# Fitting a minibinder to a DinB family protein

This site mixes aromatic rings, histidines and charges of both signs, so a binder must cover greasy surface without stranding polar groups. The target is a DinB family protein from Flavobacteriaceae, and the binder has 85 residues. All structures and binding effects here are computed, not measured.

Target sequence: MKLQDFNEGYDPYYDLYLNNIETTDEMFSRLNENLNIVYNFFNQLSEDKMSFAYAPNKWTIAQILQHIIDTERIFCYRALKIVRENRAKIESYDHEAYAQNCKPQDKSKLLKDYVSNRKASISLFQTFDRTELKKSVDFGDYKFRVGLIPFIFCGHELHHLNVIRKLYL

Starting binder: MAETLSDLDSPEDRKFRRLVKRWIRYVIRLYRKKLGRKLTADEVFEFAKKRAAHGPKPPDDFADYMREFVEEVLEELAESGDLFN

Computed backbone of the complex, before any changes:
């Protein structure tokens, strides 16, 4: 199951994240490799760095990690909806409200949640067959396909690592 | 030292900028076709913002970053005589 098997008819918005992924990347290989990359990246940061924001009104590094976790969890829920429902409806969500309403968590708790959540995501997608992975919802001008979802949130977290490296560190 | 997303200018950052601008052109093209008329910068920004709300969010300065490119892309399209048929 490769990115190129699912990258048809999606909103070009997702190219902002899919640009970080090779079209020949295998789904579970990418999910596991990213787990190691992202875990090691945040684990090496001090608690002081985790609380850092590079300017007023910007997210801290800890809030960015929470956002990465929340995004993956929400997108896995969307995958489940599309597979389980006929004509599933996918609603937007208020990213800023999620970031503002999260309670401060220490690094060890965030990383434990990230790892557990990624393992649950892998387990979920392992239960889907090819027919289920090819299911999509229609947004009129584009489609949102189940098999694209893991590549989207993997590209998204890599994007945030790049931003942290350049603006926070 | 970089202060915002807009200040970044590596080859990777230039590619990200090109992808954002390409997506904004897509939004303009789509909604001009749906509405049968040209769009204001505010309309393009609001349509783009609504679409982005379905996807993963970039860093929190992305809205300001995106608005900057909406105006730039609209100027580029006006100069080229509007490439949408």
């Amino acid at each position: 199951m490769k990115l190129q098997d699912f990258n048809e008819g999606y909103d070009p918005y997702y190219d902002l994240y899919l640009n970080n992924i090779e079209t020949t990347d295998e789904m579970f290989s990418r999910l596991n490799e990213n787990l190691n990359i992202v875990y090691n990246f945040f684990n090496q940061l001090s608690e002081d760095k985790m609380s850092f924001a590079y300017a007023p009104n910007k997210w801290t590094i800890a809030q960015i990690l929470q956002h990465i976790i929340d995004t993956e969890r929400i997108f896995c829920y969307r995958a489940l909806k599309i597979v389980r429902e006929n004509r599933a409806k996918i609603e937007s969500y208020d990213h800023e409200a999620y970031a503002q309403n999260c309670k401060p968590q220490d690094k060890s708790k965030l990383l434990k949640d990230y790892v557990s959540n990624r393992k649950a995501s892998i387990s979920l997608f392992q239960t889907f067959d090819r027919t289920e992975l090819k299911k999509s919802v229609d947004f009129g001008d584009y489609k949102f396909r189940v098999g694209l979802i893991p590549f989207i949130f993997c590209g998204h977290e890599l994007h945030h690592l790049n931003v942290i490296r350049k603006l926070y560190l | 030292m970089a202060e915002t997303l807009s200040d970044l200018d590596s080859p990777e950052d230039r590619k990200f900028r090109r992808l954002v601008k390409r997506w904004i052109r897509y939004v303009i093209r789509l909604y001009r076709k749906k509405l049968g008329r040209k769009l204001t910068a505010d309309e393009v920004f609001e349509f783009a913002k609504k679409r982005a709300a379905h996807g993963p969010k970039p860093p929190d300065d992305f809205a300001d970053y995106m608005r900057e490119f909406v105006e730039e892309v609209l100027e580029e399209l006006a100069e080229s005589g509007d490439l949408f048929n």

Each mutant makes swaps in the template, the best binder so far. Residues belong to the binder unless marked as the target's.

## Mutant 1

What does L8M+K15Y do to the interaction with the target?

Prediction: It loosens it greatly. In the template, loop residue L8 rests against target K166 and L167, while K15, in helix 1, hydrogen-bonds to target N19. The mutant cannot be placed reliably, so neither swap can be singled out.

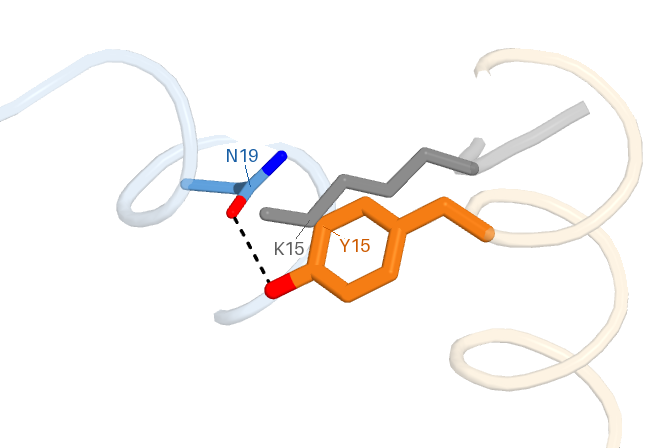
K15Y beside target N19, with the old side chain gray, the new one orange and the target blue. Only one of the repeated predictions is pictured each time, with dashes for its possible hydrogen bonds; some don't hold up in repeat predictions, and the text doesn't count them.

## Mutant 2

Does D13S+F16I reduce predicted binding?

Prediction: Yes, sharply. Both swaps lie in helix 1. Uncharged serine loses D13's salt bridge to target K166, and isoleucine only grazes target L16, where F16 lay against target L16 and H159. L8 and S10 also release target K166, suggesting that this patch works as a unit.

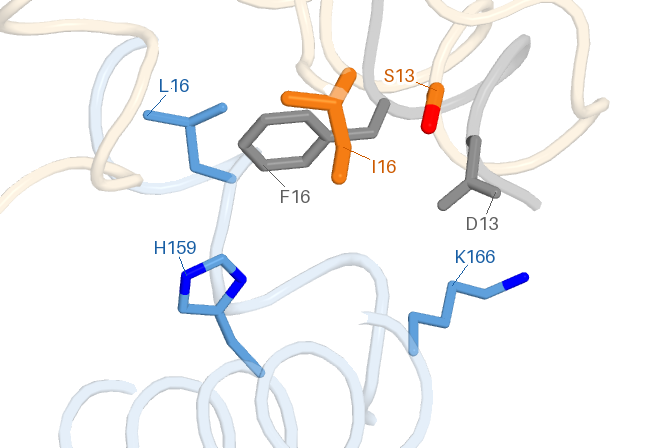
F16I and D13S with target L16, H159 and K166.

## Mutant 3

Is E3D+H54Y harmful or helpful to the complex?

Prediction: Helpful, and this becomes the template. Position 3 stays peripheral. In helix 2, Y54 keeps histidine's backbone hydrogen bond to target R78 and its contacts with target S92 and F139, and adds target I90 and E91. Neighboring A53 gains a backbone bond to target Y93. The larger ring plausibly fits better, although E3D comes with it.

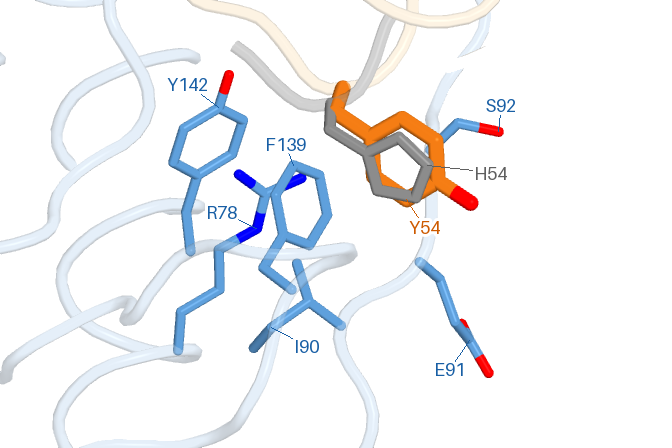
H54Y among target R78, I90, E91, S92 and F139.

## Mutant 4

Does E12R+F16K gain or lose affinity compared with the template?

Prediction: It loses much of its expected affinity. Arginine replaces E12's salt bridge to target K166 with a glancing touch on target N20. Lysine only brushes target L16 and H159, which F16 covers. Charge probably suits that patch less well than an aromatic ring.

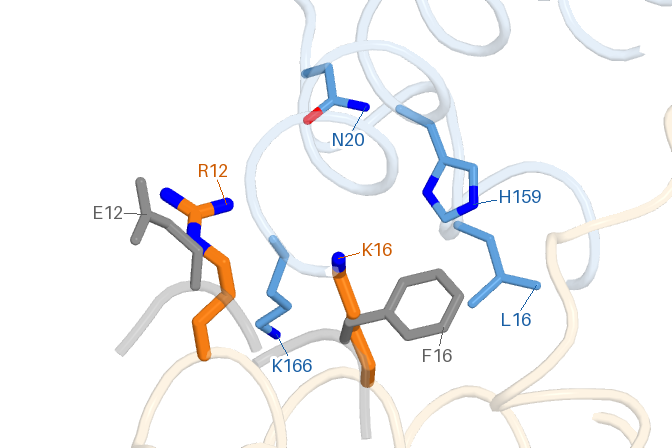
F16K and E12R with target L16, N20, H159 and K166.

## Mutant 5

Is D3K+D60S worse at binding than the template?

Prediction: No, they are comparable, and the template stays. Position 3 remains marginal despite its reversed charge. Loop residue D60 touches target K58 and hydrogen-bonds to the backbone of target W59, whereas serine merely skims both. That grip appears dispensable here.

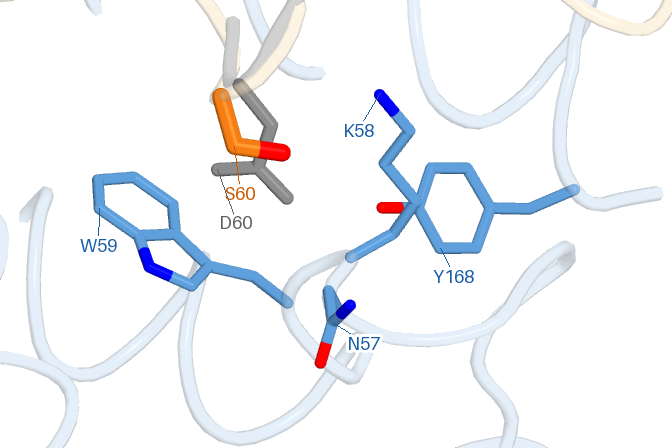
D60S near target N57, K58 and W59.

## Mutant 6

Does binding drop with D13Y+R22N?

Prediction: Yes, steeply. Y13 loses aspartate's salt bridge to target K166, and L8 and S10 let go too. N22 gives up arginine's faint contact with target D15. Losing the acid at 13 seems the likelier cause.

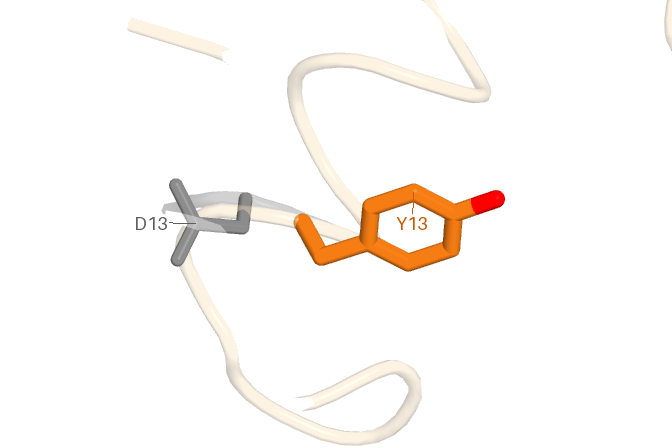
D13Y, with the old binder laid onto the new pose and no target residue near enough to draw.

## Mutant 7

What does S10W+P56M do to the interaction?

Prediction: It weakens it severely, leaving no dependable modelled complex. S10 normally hydrogen-bonds to target K166. Loop residue P56 nestles among target Y17, T71, F75 and H156, with backbone bonds to target Y13 and Y17. Methionine may lack the compact rigidity that this pocket suits, but tryptophan could also be responsible.

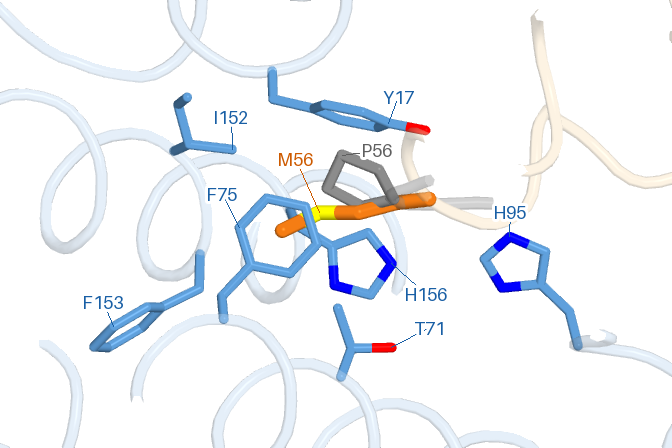
P56M among target Y17, T71, F75, I152 and H156.

## Mutant 8

Does D60S+F69W reduce predicted binding?

Prediction: Yes, it does. S60 keeps the bond to target W59's backbone but leaves target K58. Position 69, in helix 3, has no lasting target contact either way. Since mutant 5 tolerates D60S, an indirect effect of tryptophan is possible, though the contacts do not show it.

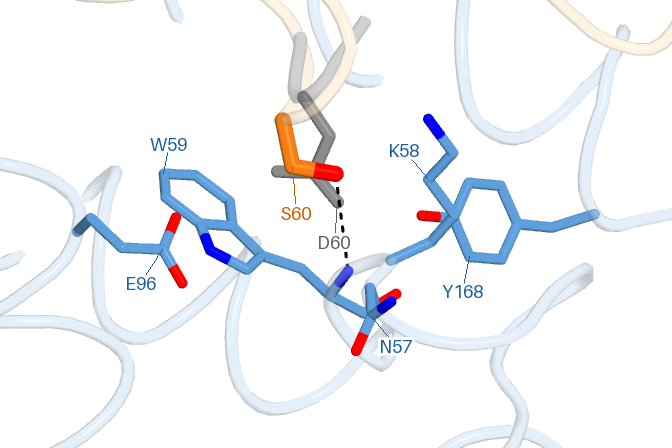
D60S beside target N57, K58 and W59.

## Mutant 9

Is D3V+D13A+G55S harmful or helpful?

Prediction: Very harmful. V3 gains a backbone bond to target Y54, and S55 hydrogen-bonds to target Y14, which glycine only brushes. However, alanine removes the salt bridge to target K166, and S10 and K15 lose their hydrogen bonds. Suspicion again falls on position 13, without proof.

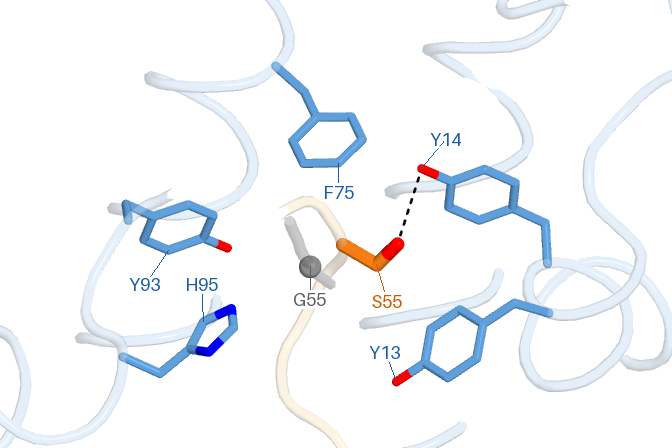
G55S with target Y13, Y14, F75, Y93 and H95.

## Mutant 10

Does K57E+P59A gain or lose affinity?

Prediction: It gains modelled affinity and becomes the template. E57 loses lysine's contact with target W59 but keeps the loop's backbone bonds to target H67, H156 and H160. A59 gives up most of proline's packing against target H159, H160 and V163. New backbone bonds join G55 to target Y14 and P58 to target H159, so the loop may settle better.

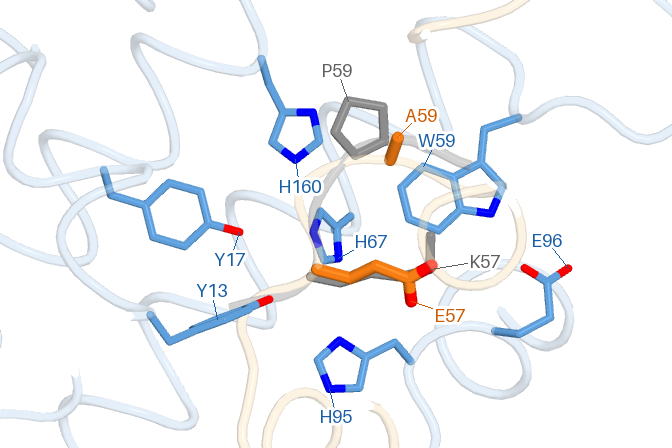
K57E and P59A with target W59, H67, H95 and H160.

## Mutant 11

Is L5Y+R51Q worse at binding than the template?

Prediction: Yes, worse. Y5 lies against target H159, V163 and L167, more fully than leucine does. In helix 2, neutral glutamine loses R51's salt bridges to target D11 and D141, and E57 loses bonds to target H156 and H160. These losses apparently outweigh the added packing.

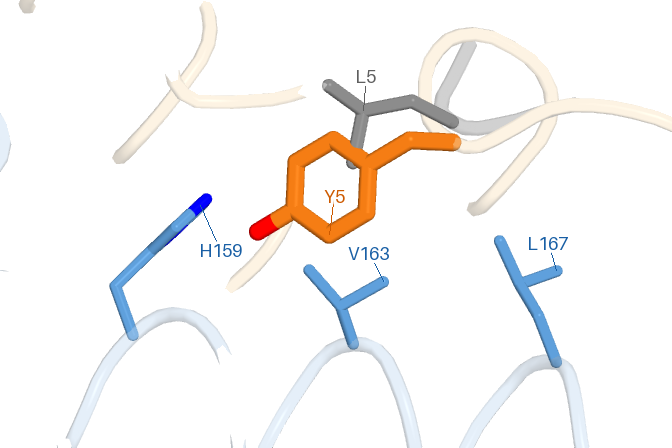
L5Y with target H159, V163 and L167.

## Mutant 12

Does binding drop with A59S+D64E?

Prediction: No, it holds steady, and the template stays. Serine, like alanine, only skims target W59 and H160. Neither acid at 64, in helix 3, engages the target consistently, so these mild swaps have little to disturb.

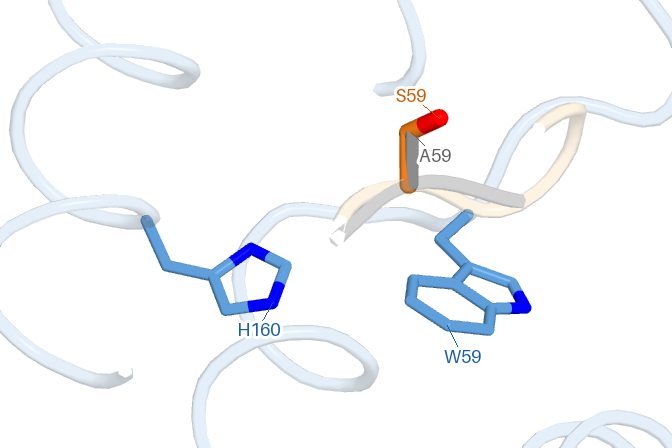
A59S near target W59 and H160.

## Mutant 13

What does T4N+P56Q+F62Q do to the interaction?

Prediction: It loosens it drastically, and no trustworthy placement emerges. T4 is peripheral, but P56 fills its pocket and F62, in helix 3, leans on target Y13. Polar glutamine probably replaces these hydrophobic rings poorly, though their roles cannot be separated.

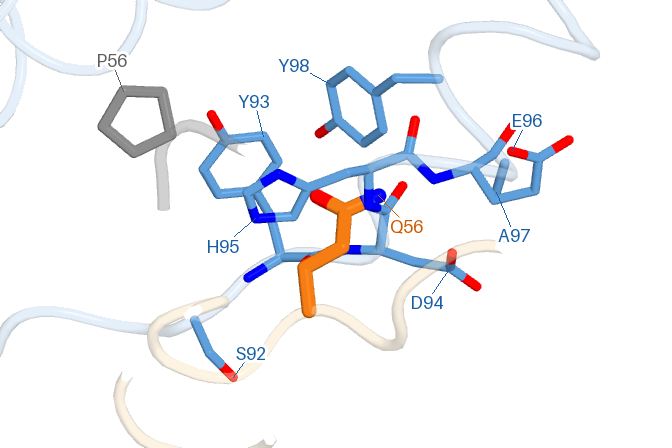
P56Q, with the mutant laid onto the earlier design's pose, near target Y93, D94 and H95.

## Mutant 14

Does K15R+Y26H+Y54Q reduce predicted binding?

Prediction: Yes, greatly. R15 preserves lysine's bond to target N19. In helix 1, H26 still touches target P12 but lacks tyrosine's bond to target D141. Q54 loses target E91, and A53 loses its bond to target Y93. This undoes gains seen in mutant 3, suggesting that the ring at 54 matters.

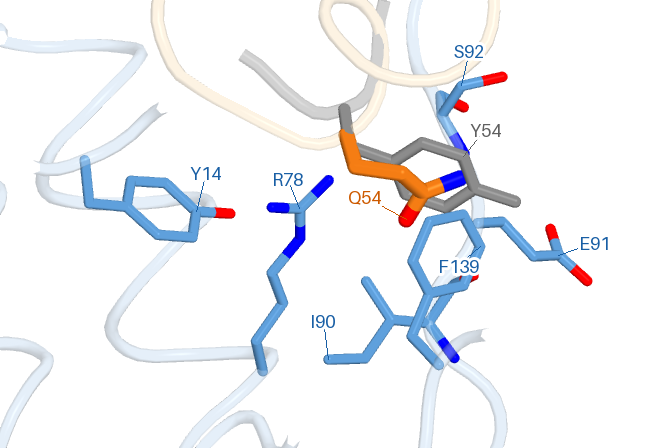
Y54Q among target R78, I90, E91, S92 and F139.

## Mutant 15

Is P58Y+F62M harmful or helpful?

Prediction: Strongly harmful, with no reliable bound arrangement. In the template, P58 sits against target Y17 and H159, and F62 against target Y13. Tyrosine may crowd or reshape the loop, while methionine removes an aromatic contact.

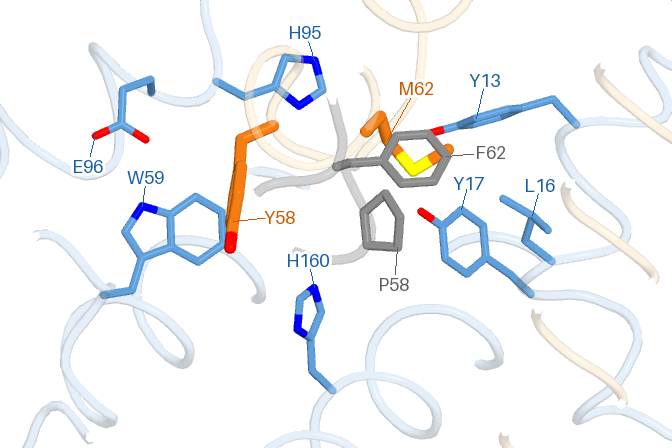
P58Y and F62M, laid onto the earlier design's pose, with target Y13, L16, Y17 and W59.

## Mutant 16

Does E57K+D60S gain or lose affinity?

Prediction: Neither; expected affinity is conserved and the template stays. K57 keeps the backbone bonds to the target histidines, regains target W59 and forms a salt bridge with target E96. S60 loses aspartate's salt bridge to target K58. The changes may offset each other, or charge may matter little at either position.

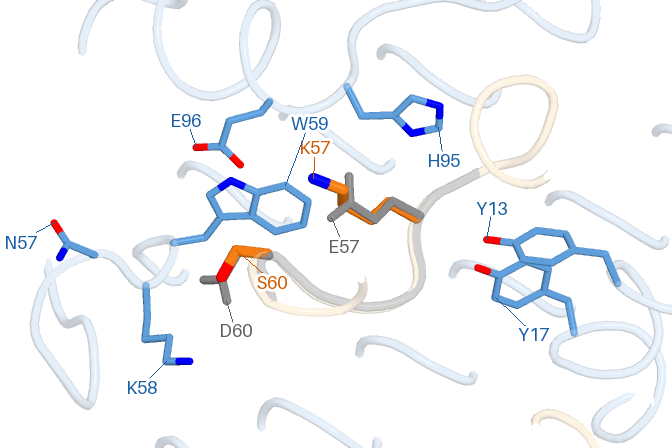
E57K and D60S with target K58, W59, H95 and E96.

## Mutant 17

Is R22Y+A52M worse at binding than the template?

Prediction: Yes, far worse, and its position on the target is uncertain. Tyrosine cannot reproduce R22's salt bridge to target D15. Methionine may be too large where A52, in helix 2, meets target Y13. Either could explain the loss.

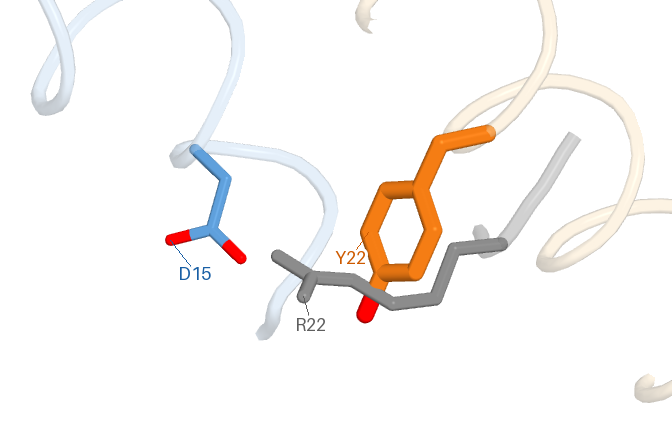
R22Y beside target D15.

## Mutant 18

Does binding drop with D3K+E57F+E68P?

Prediction: No, it climbs, and these swaps are kept. K3 remains marginal, and position 68, in helix 3, stays clear of the target. F57 keeps glutamate's backbone bonds and contact with target H95, and adds a backbone bond to that histidine. Elsewhere, K33 gains a salt bridge to target D141. A ring beside target H95 may help, but no swap is isolated.

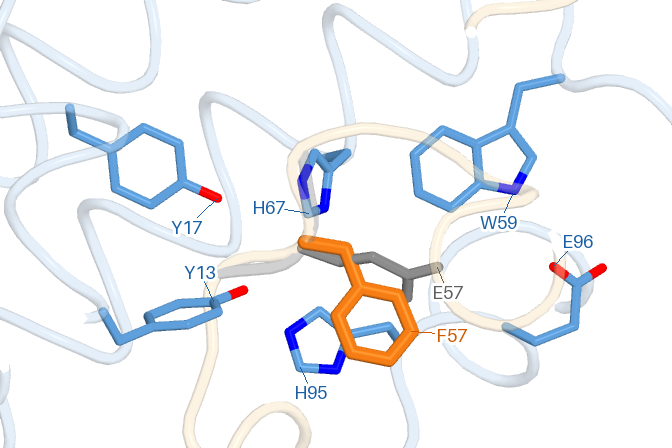
E57F with target W59, H67, H95 and E96.

## What this target wants

Mutant 18 is the best design overall, predicted to bind far better than the start. It carries E3K+H54Y+K57F+P59A+E68P.

Final binder: MAKTLSDLDSPEDRKFRRLVKRWIRYVIRLYRKKLGRKLTADEVFEFAKKRAAYGPFPADDFADYMRPFVEEVLEELAESGDLFN

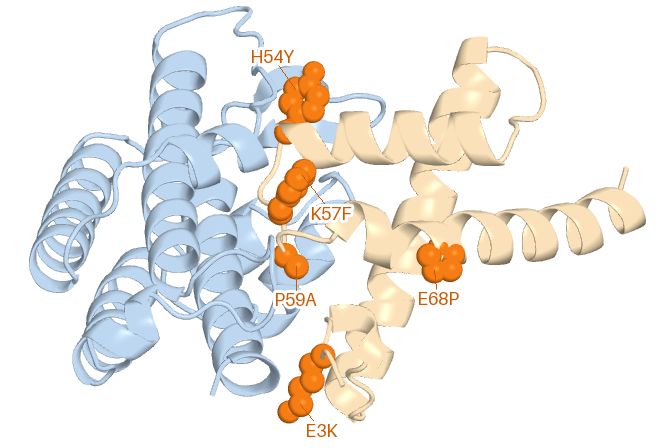
The final complex, with the target pale blue, the binder pale orange and side chains that differ from the start as orange spheres.

The predictions favor a binder anchored by residues 54 to 58: tyrosine at 54 against target I90 and F139, prolines at 56 and 58, and a backbone at 57 that bonds to the target's histidines. Lysine, glutamate and phenylalanine all preserve that bonding, with phenylalanine in the best design.

Around this anchor, they favor aromatic rings at 16 and 62, a small residue at 52, aspartate at 13 for target K166, and arginines at 22 and 51 for target D15 and D11. Positions 3, 59, 60 and 64 look more forgiving.

They disfavor removing the acid at 13, replacing the prolines at 56 or 58, and trading interface rings for polar or flexible chains. Because every mutant combines swaps, these preferences remain inferences.